Side-chain replacements in a minibinder against ferric uptake regulation protein

The target was ferric uptake regulation protein: MKNVNEEKSGAVEKFKEFLRQKKMRQTSERVLIVEKIYSMNTFFSAQALHEDINKDIHVSLATIYSTLNLLLECNLIIRHNFNSQNILYEKFPSGANSYYRICIKCNKVKAFTDKKLKKSIDLRNSTAFSIGNHTLYLYGICKKCKEKMAKAKC

The starting design was an 88-residue minibinder: MDEERVYEVTIKDGGRSRRFRITPRESEDGSRLKFSARVVEPNGFFEFLLSLTNPDSRPLSRDDIRALLEFLKDLAIEIIRRRLRRQQ

Predicted starting complex, target first:
Amino acid sequence: MKNVNEEKSGAVEKFKEFLRQKKMRQTSERVLIVEKIYSMNTFFSAQALHEDINKDIHVSLATIYSTLNLLLECNLIIRHNFNSQNILYEKFPSGANSYYRICIKCNKVKAFTDKKLKKSIDLRNSTAFSIGNHTLYLYGICKKCKEKMAKAKC
Amino acid sequence: MDEERVYEVTIKDGGRSRRFRITPRESEDGSRLKFSARVVEPNGFFEFLLSLTNPDSRPLSRDDIRALLEFLKDLAIEIIRRRLRRQQ
């Protein structure tokens, strides 16, 4: 069982190495942002992260976005657009849970795993692509919302 | 740099025809590809998004695009037939 402090330390080291390879400065602000993200176990918006960090230190929203883009590039976070209005992020999942069901009526999100589907994706590699990481979003209408729509028509 | 490409695919499942649209998009450096598909059903729709990594970062050829479309078609068929999109 891997604890949060070990996961956080690993993420910080991966980010620092990524910055070294890109010849970019390892500012304390960037490191603190990674540490904050890896202390979370929730989805977050850029605005919510900005507000939370600014309780302790001043960081511009521009710095938040630029750091999030770097973290996306080195696969330390995932960006989600579960609905068209909000972009949410999370730390990169440590497990195989990269699959989500989203109801387009109530916006309920359920994560799930499916090893058979993962294996099908892995077996279908092409010469143009290596499938290292993937995320699958399945949008539909949940049972509860279907029932509401049926009652409204009646 | 990238041309907009929209592919329409028709699949048959249980005597029903379903259409979906695939729009492959490359990231600026070619390291990520995003695909979206919408499946139209008689009483609604669902859509899925798939993000893949292109570690070679090379331009896609016609054969690469064909392989991608077949991959996405097979994946869509599996998702539909296994009813993976259903929520409780």

All structures and outcomes here were predicted by computation, and none was measured in an experiment.

Round 1 tried L50M/E78W. Leu50, on the binder's fourth strand, lay against target Leu136, while Glu78, on its helix, touched target Leu117 and hydrogen-bonded to Ser120. The variant ranked lower, so the starting design remained the current lead. Met50 now met target His134, Trp78 leaned on target Lys116 and Leu117, and the binder shifted, losing hydrophobic contacts made by its Phe48, Phe71 and Leu75. The bulky indole may have displaced the helix, although methionine could also have been responsible.

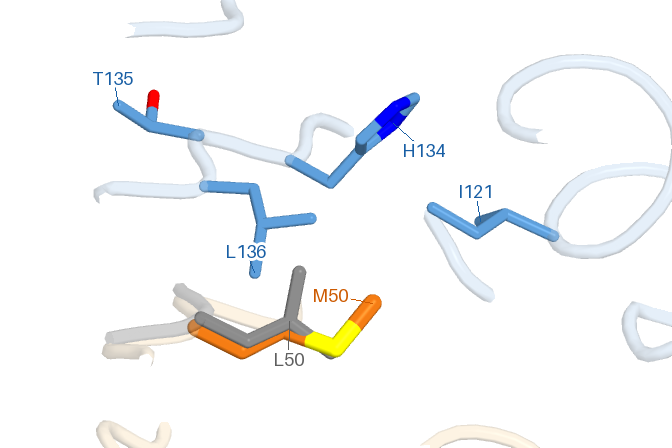
L50M is shown with the old side chain in gray, the new one in orange, and target Ile121, His134, Thr135 and Leu136 in blue. The close-ups each come from a single predicted structure, whose polar contacts are dashed; the text goes by what most predictions agree on, which may be fewer bonds.

In round 2, T53Q/R86D changed a strand threonine that grazed target Ser130 and Asn133, and a tail arginine whose backbone bonded to target Arg101. The pair was predicted to be harmless but brought no gain and was not kept. Gln53 rested on target Gly132 and made a backbone hydrogen bond with Asn133, whereas Asp86 lost the Arg101 bond and binder Phe45 left target Ile104. Gains and losses may have cancelled.

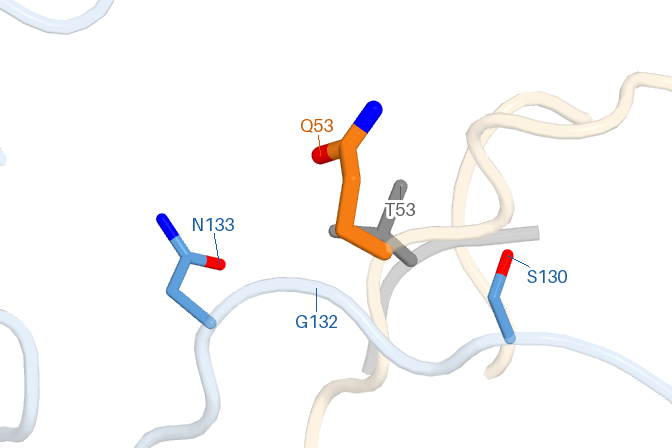
T53Q is shown beside target Ser130, Gly132 and Asn133.

Round 3 combined L49M/R82Q/L84Q. Binder Leu49 met target Tyr137 through both backbone and side chain, helix residue Arg82 formed a salt bridge with target Asp114 close to Lys116, and tail residue Leu84 contacted target Arg101 and Leu117. The ranking hardly moved, and the current lead stayed. Met49 did what leucine had done, both glutamines largely let go, and binder Arg86 took over the bridge to Asp114. The tail seemed flexible enough to compensate.

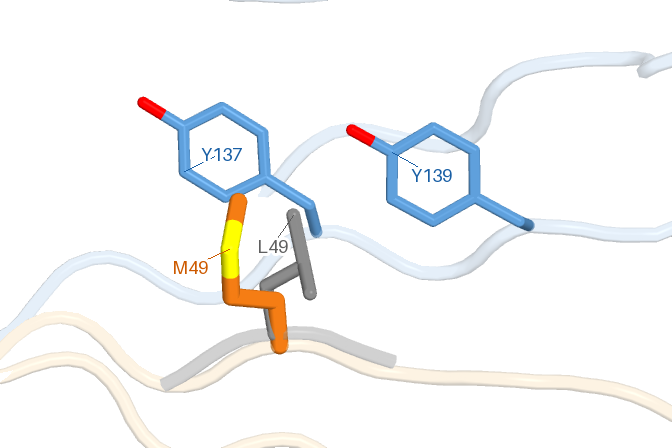
L49M is shown with target Tyr137 and Tyr139.

Round 4 turned to F46L/F48Y. Binder Phe46, in the loop before the fourth strand, only brushed target Tyr139 and Gly140, while Phe48, on the strand, sat against target Leu136 and Leu138. The calculation disfavored the pair, and it was dropped. Leu46 remained peripheral, and Tyr48 kept Leu138 but lost Leu136. A hydroxyl may be poorly suited to this greasy patch, though neither replacement was tested alone.

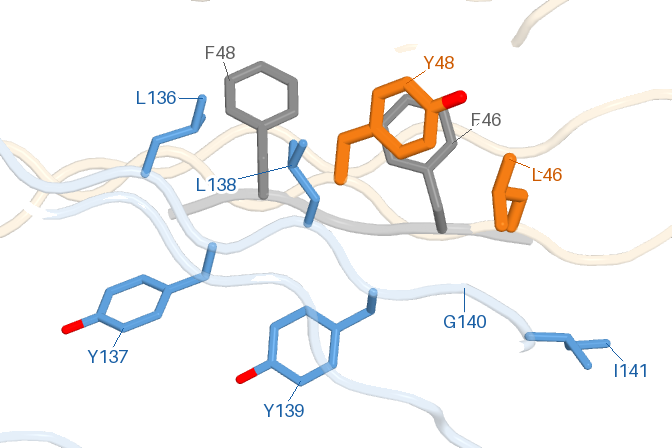
F46L/F48Y is shown along target residues Leu136 to Ile141.

The replacements in round 5 were D56E/Q87E, at a loop aspartate with no lasting target contact and a tail glutamine lying against target Arg101. The predicted effect was neutral, and neither was retained. Glu87 formed a salt bridge with target Lys110, and Glu56 stayed free. The binder moved so that its Phe45 and Phe46 engaged target Tyr139 and Leu138, while its Phe48 and Leu50 each lost a leucine partner. Apparently one set of contacts had been traded for another.

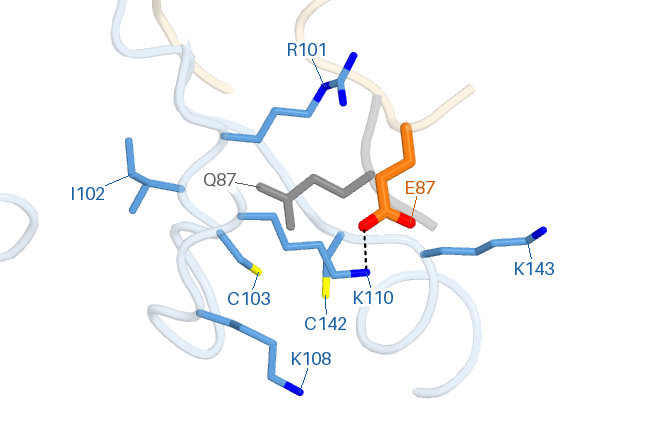
Q87E is shown among target residues including Arg101, Lys108, Lys110 and Lys143.

Round 6 introduced F46P/E47Y. Binder Phe46 had only a glancing contact with target Tyr139 and Gly140, and strand residue Glu47 paired with the backbone of Tyr139. This design ranked higher and became the current lead. Pro46 settled against Tyr139 and Tyr47 preserved the backbone bond, although binder Leu60 lost target Phe129. Proline restricts the backbone and may have shaped the entry to the strand, while tyrosine generally suits strands better than glutamate. Either could explain the gain.

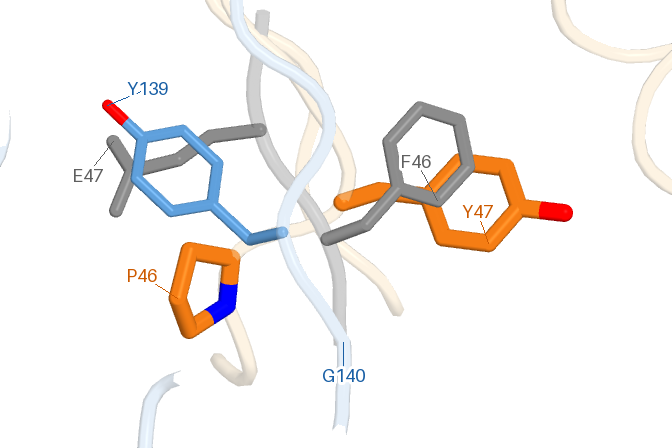
F46P/E47Y is shown next to target Tyr139 and Gly140.

Round 7 tested L49P/R83H. Binder Leu49 paired with target Tyr137, and Arg83, just beyond the helix, touched target Leu138 and bonded to the backbone of Tyr139. The predicted effect was strongly negative, and the variant was discarded. No reliable binding arrangement emerged, so there were no new contacts to read. Proline lacks the amide hydrogen used in strand pairing, which made it the likelier culprit, but losing Arg83 may have contributed.

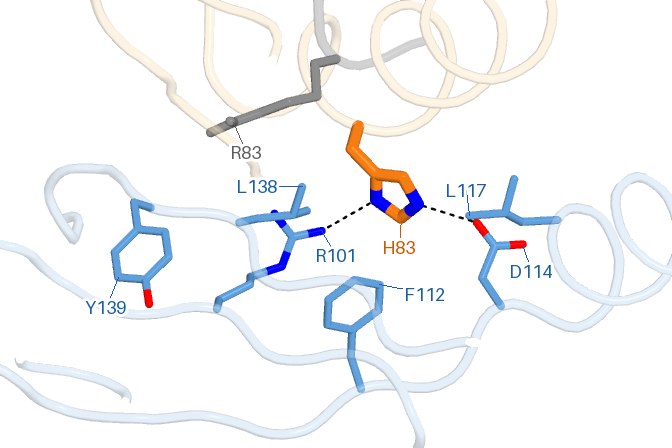
R83H is shown with target residues including Arg101, Asp114, Leu138 and Tyr139.

In round 8 came S31R/L33A/L49K. In the current lead, loop residue Ser31 skimmed target Glu73, Leu33 on the third strand had no consistent partner, and Leu49 still lay on target Tyr137. The calculation favored the combination, and all three were carried forward. Arg31 reached Glu73, despite approaching the positive target Lys22, and Lys49 kept both interactions with Tyr137. Ala33 stayed out of contact, while binder Phe71 gained target Asn125 and Ser126. Arginine plausibly complemented the glutamate, and lysine's long aliphatic stem could stand in for leucine, but the individual contributions were not separated.

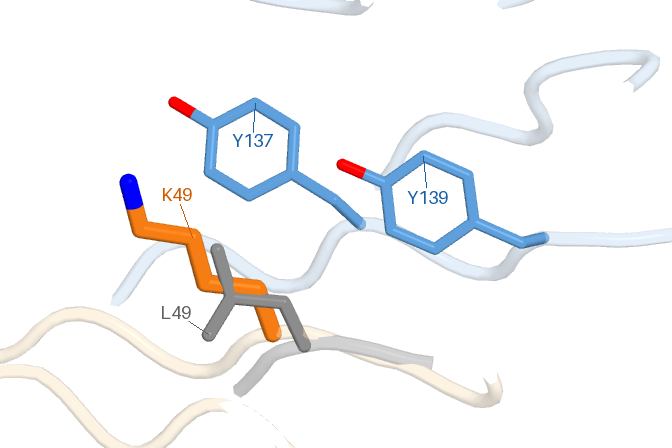
L49K is shown beside target Tyr137 and Tyr139.

Round 9 made the replacements D29E/E78I. Asp29, on the binder's second strand, touched target Leu72 and formed a salt bridge with Arg79, and binder Glu78 by now rested on target Arg124. The pair was predicted to be helpful and entered the current lead. Glu29 kept both interactions and also packed against Arg79. Ile78 itself made little contact, but nearby binder Phe71 and Ile79 picked up target Ile121 and Leu138, as a few contacts elsewhere lapsed. The longer acid may have reached the arginine more comfortably, or the helix may have seated better.

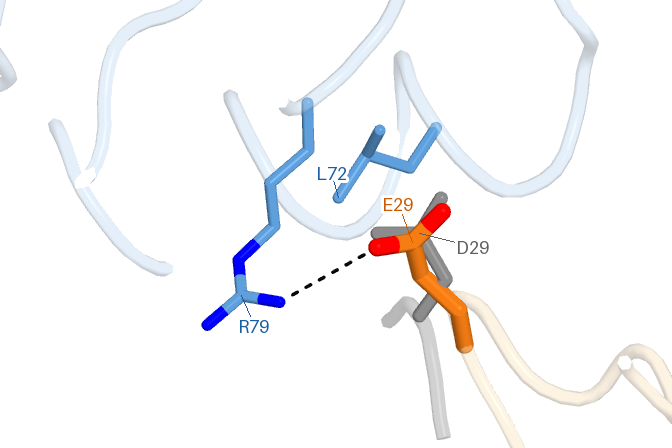
D29E is shown with target Leu72 and Arg79.

Round 10, E29Q/R86Q, altered the glutamate bridged to target Arg79 and the arginine whose backbone bonded to target Arg101. It ranked lower and was set aside. Gln29 held only target Leu72, and Gln86 merely grazed target Asp114. The binder shifted, losing hydrogen bonds that the current lead made from Arg32 to target Asn75 and from Lys49 to the backbone of target Asn81. Because round 2 had tolerated a replacement at position 86, the missing charge at 29 seemed the likelier cause.

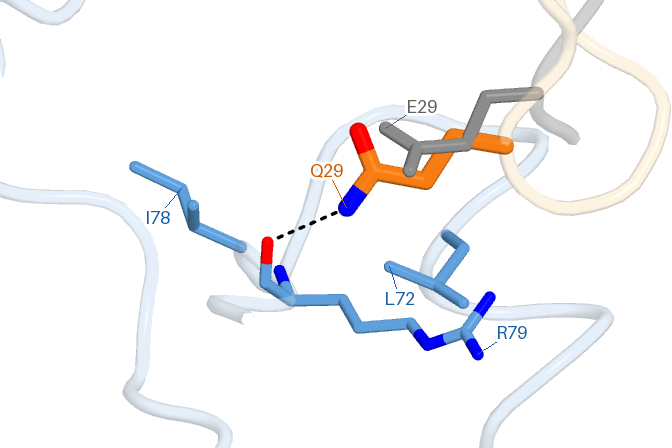
E29Q is shown near target Leu72, Ile78 and Arg79.

G30D/Y47I followed in round 11. Binder Gly30, in a loop, lay loosely beside target Asn69, Leu72 and Glu73, and binder Tyr47 paired with the backbone of target Tyr139. The predicted effect was negative, leaving the current lead in place. Ile47 retained the pairing, and Asp30 gained contact with Leu72 and its own salt bridge to target Arg79. However, binder Glu29 no longer packed against that arginine, and binder Lys49 lost its bond to Asn81. The neighboring acids may have competed for one partner, or the loop may have needed glycine's flexibility.

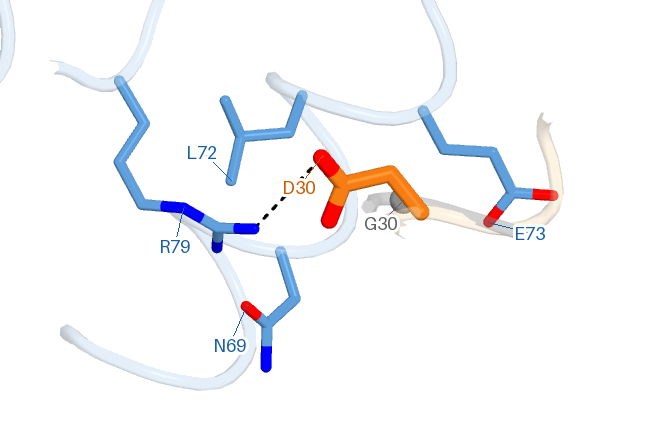
G30D is shown with target Asn69, Leu72, Glu73 and Arg79.

Round 12 examined K49L/S51I on the fourth strand, where Lys49 engaged target Tyr137 and Asn81, and Ser51 paired with the backbone of target Thr135. The replacements were predicted to be harmful and were not adopted. Strand pairing survived, and Leu49 and Ile51 added contacts with target Tyr139 and Tyr137, respectively. Yet the Asn81 bond vanished, along with the packing of binder Glu29 and Arg31 against target Arg79 and Glu73. Extra hydrophobic surface apparently did not repay the weakened contacts of these charged residues.

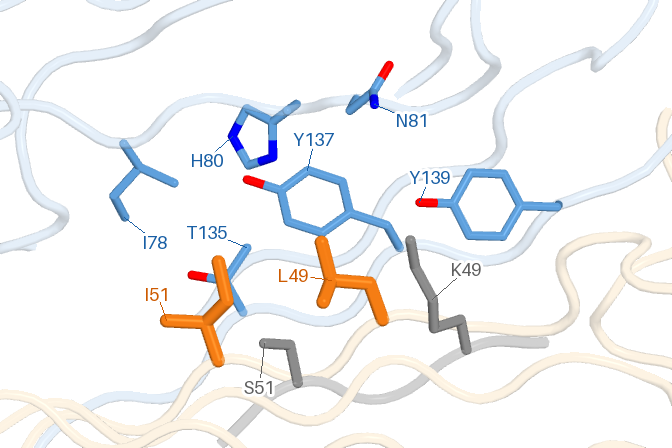
K49L/S51I is shown with target residues including Asn81, Thr135, Tyr137 and Tyr139.

Round 13 paired F48I/L75V. Binder Phe48 covered target Leu136 and Leu138, and helix residue Leu75 lightly touched target Leu117 and Leu136. The variant ranked far lower and was rejected, as the binder could no longer be placed with confidence. Both new side chains were smaller and beta-branched, so they may have underfilled the space where the binder's strand and helix met the target. Valine is also a poorer helix former than leucine.

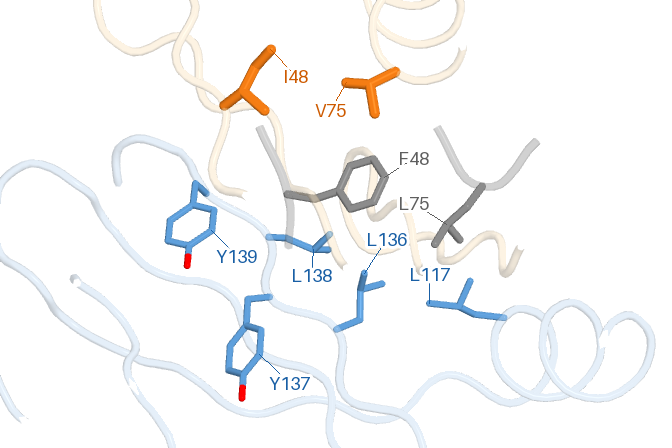
F48I/L75V is overlaid on the earlier design's pose, beside target Leu117 and Leu136 to Tyr139.

In round 14, E29R/K49P replaced the acid facing target Arg79 and the lysine bonded to target Tyr137 and Asn81. The calculation strongly disfavored it, and the current lead stood. No dependable pose was found. Arginine would have confronted Arg79 with a like charge, and proline probably interrupted strand pairing. Both variants containing Pro49 fared this way, though each carried a second replacement.

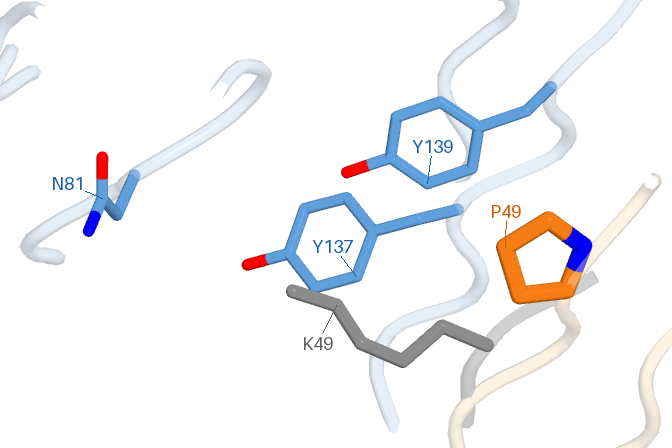
K49P is shown with target Asn81, Tyr137 and Tyr139.

Round 15 tried L50S/L68F. Binder Leu50 rested on target Leu136, and helix residue Leu68 just reached target Phe129. The design ranked lower and was not kept. Phe68 made fuller contact with Phe129, but Ser50 scarcely met the target. Binder Leu75 and Ile79 closed in on Leu136, while binder Glu29 lost its packing against Arg79. A small polar residue on the strand's hydrophobic face probably cost more than the added ring returned.

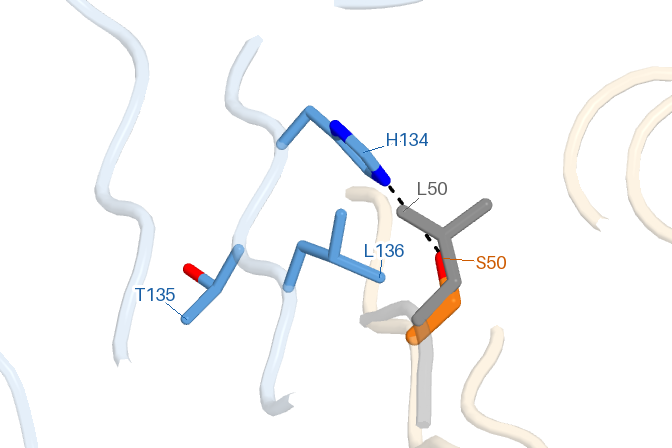
L50S is shown beside target His134, Thr135 and Leu136.

The best design was therefore the one from round 9, carrying D29E/S31R/L33A/F46P/E47Y/L49K/E78I. It ranked far higher than the starting design, and its interface was predicted with confidence.

Its sequence was: MDEERVYEVTIKDGGRSRRFRITPRESEEGRRAKFSARVVEPNGFPYFKLSLTNPDSRPLSRDDIRALLEFLKDLAIIIIRRRLRRQQ

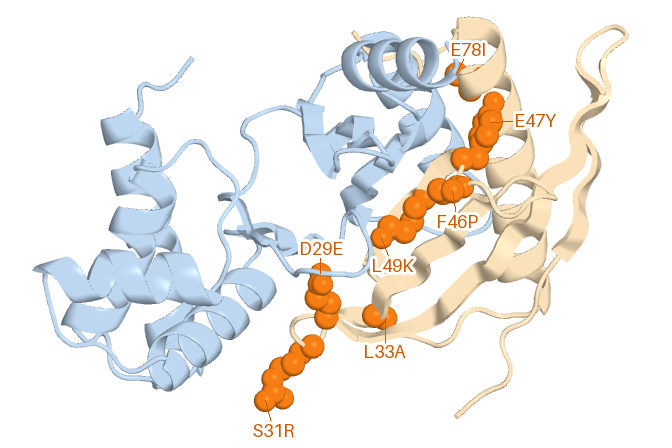
The whole final complex is shown with the target in pale blue, the binder in pale orange, and side chains that differ from the start as orange spheres.

Above all, the predictions favored a binder strand, positions 47 to 53, whose backbone paired with the target from Gly132 to Tyr139. Proline was accepted just before it, at 46 alongside Tyr47, but was strongly disfavored in both variants that put it within the strand at 49. The strand's hydrophobic face was best served by Phe48, Leu50 and Leu52 against target Leu138, Leu136, His134 and Ile131, supported by Phe71, Leu75 and Ile79 from the binder's helix. On the other face, the preferred designs had Lys49, able both to lie along target Tyr137 and to bond to Asn81.

At a second patch, the predictions favored complementary charges, with binder Glu29 against target Arg79, binder Arg31 against target Glu73, and glycine between them. The binder's tail touched target Arg101 but tolerated several replacements. Since replacements always came in groups, the things to avoid remained inferences: interrupting the paired backbone, putting smaller or more polar side chains at 48 and 50, shrinking Leu75, removing the negative charge at 29, and crowding it with a second acid.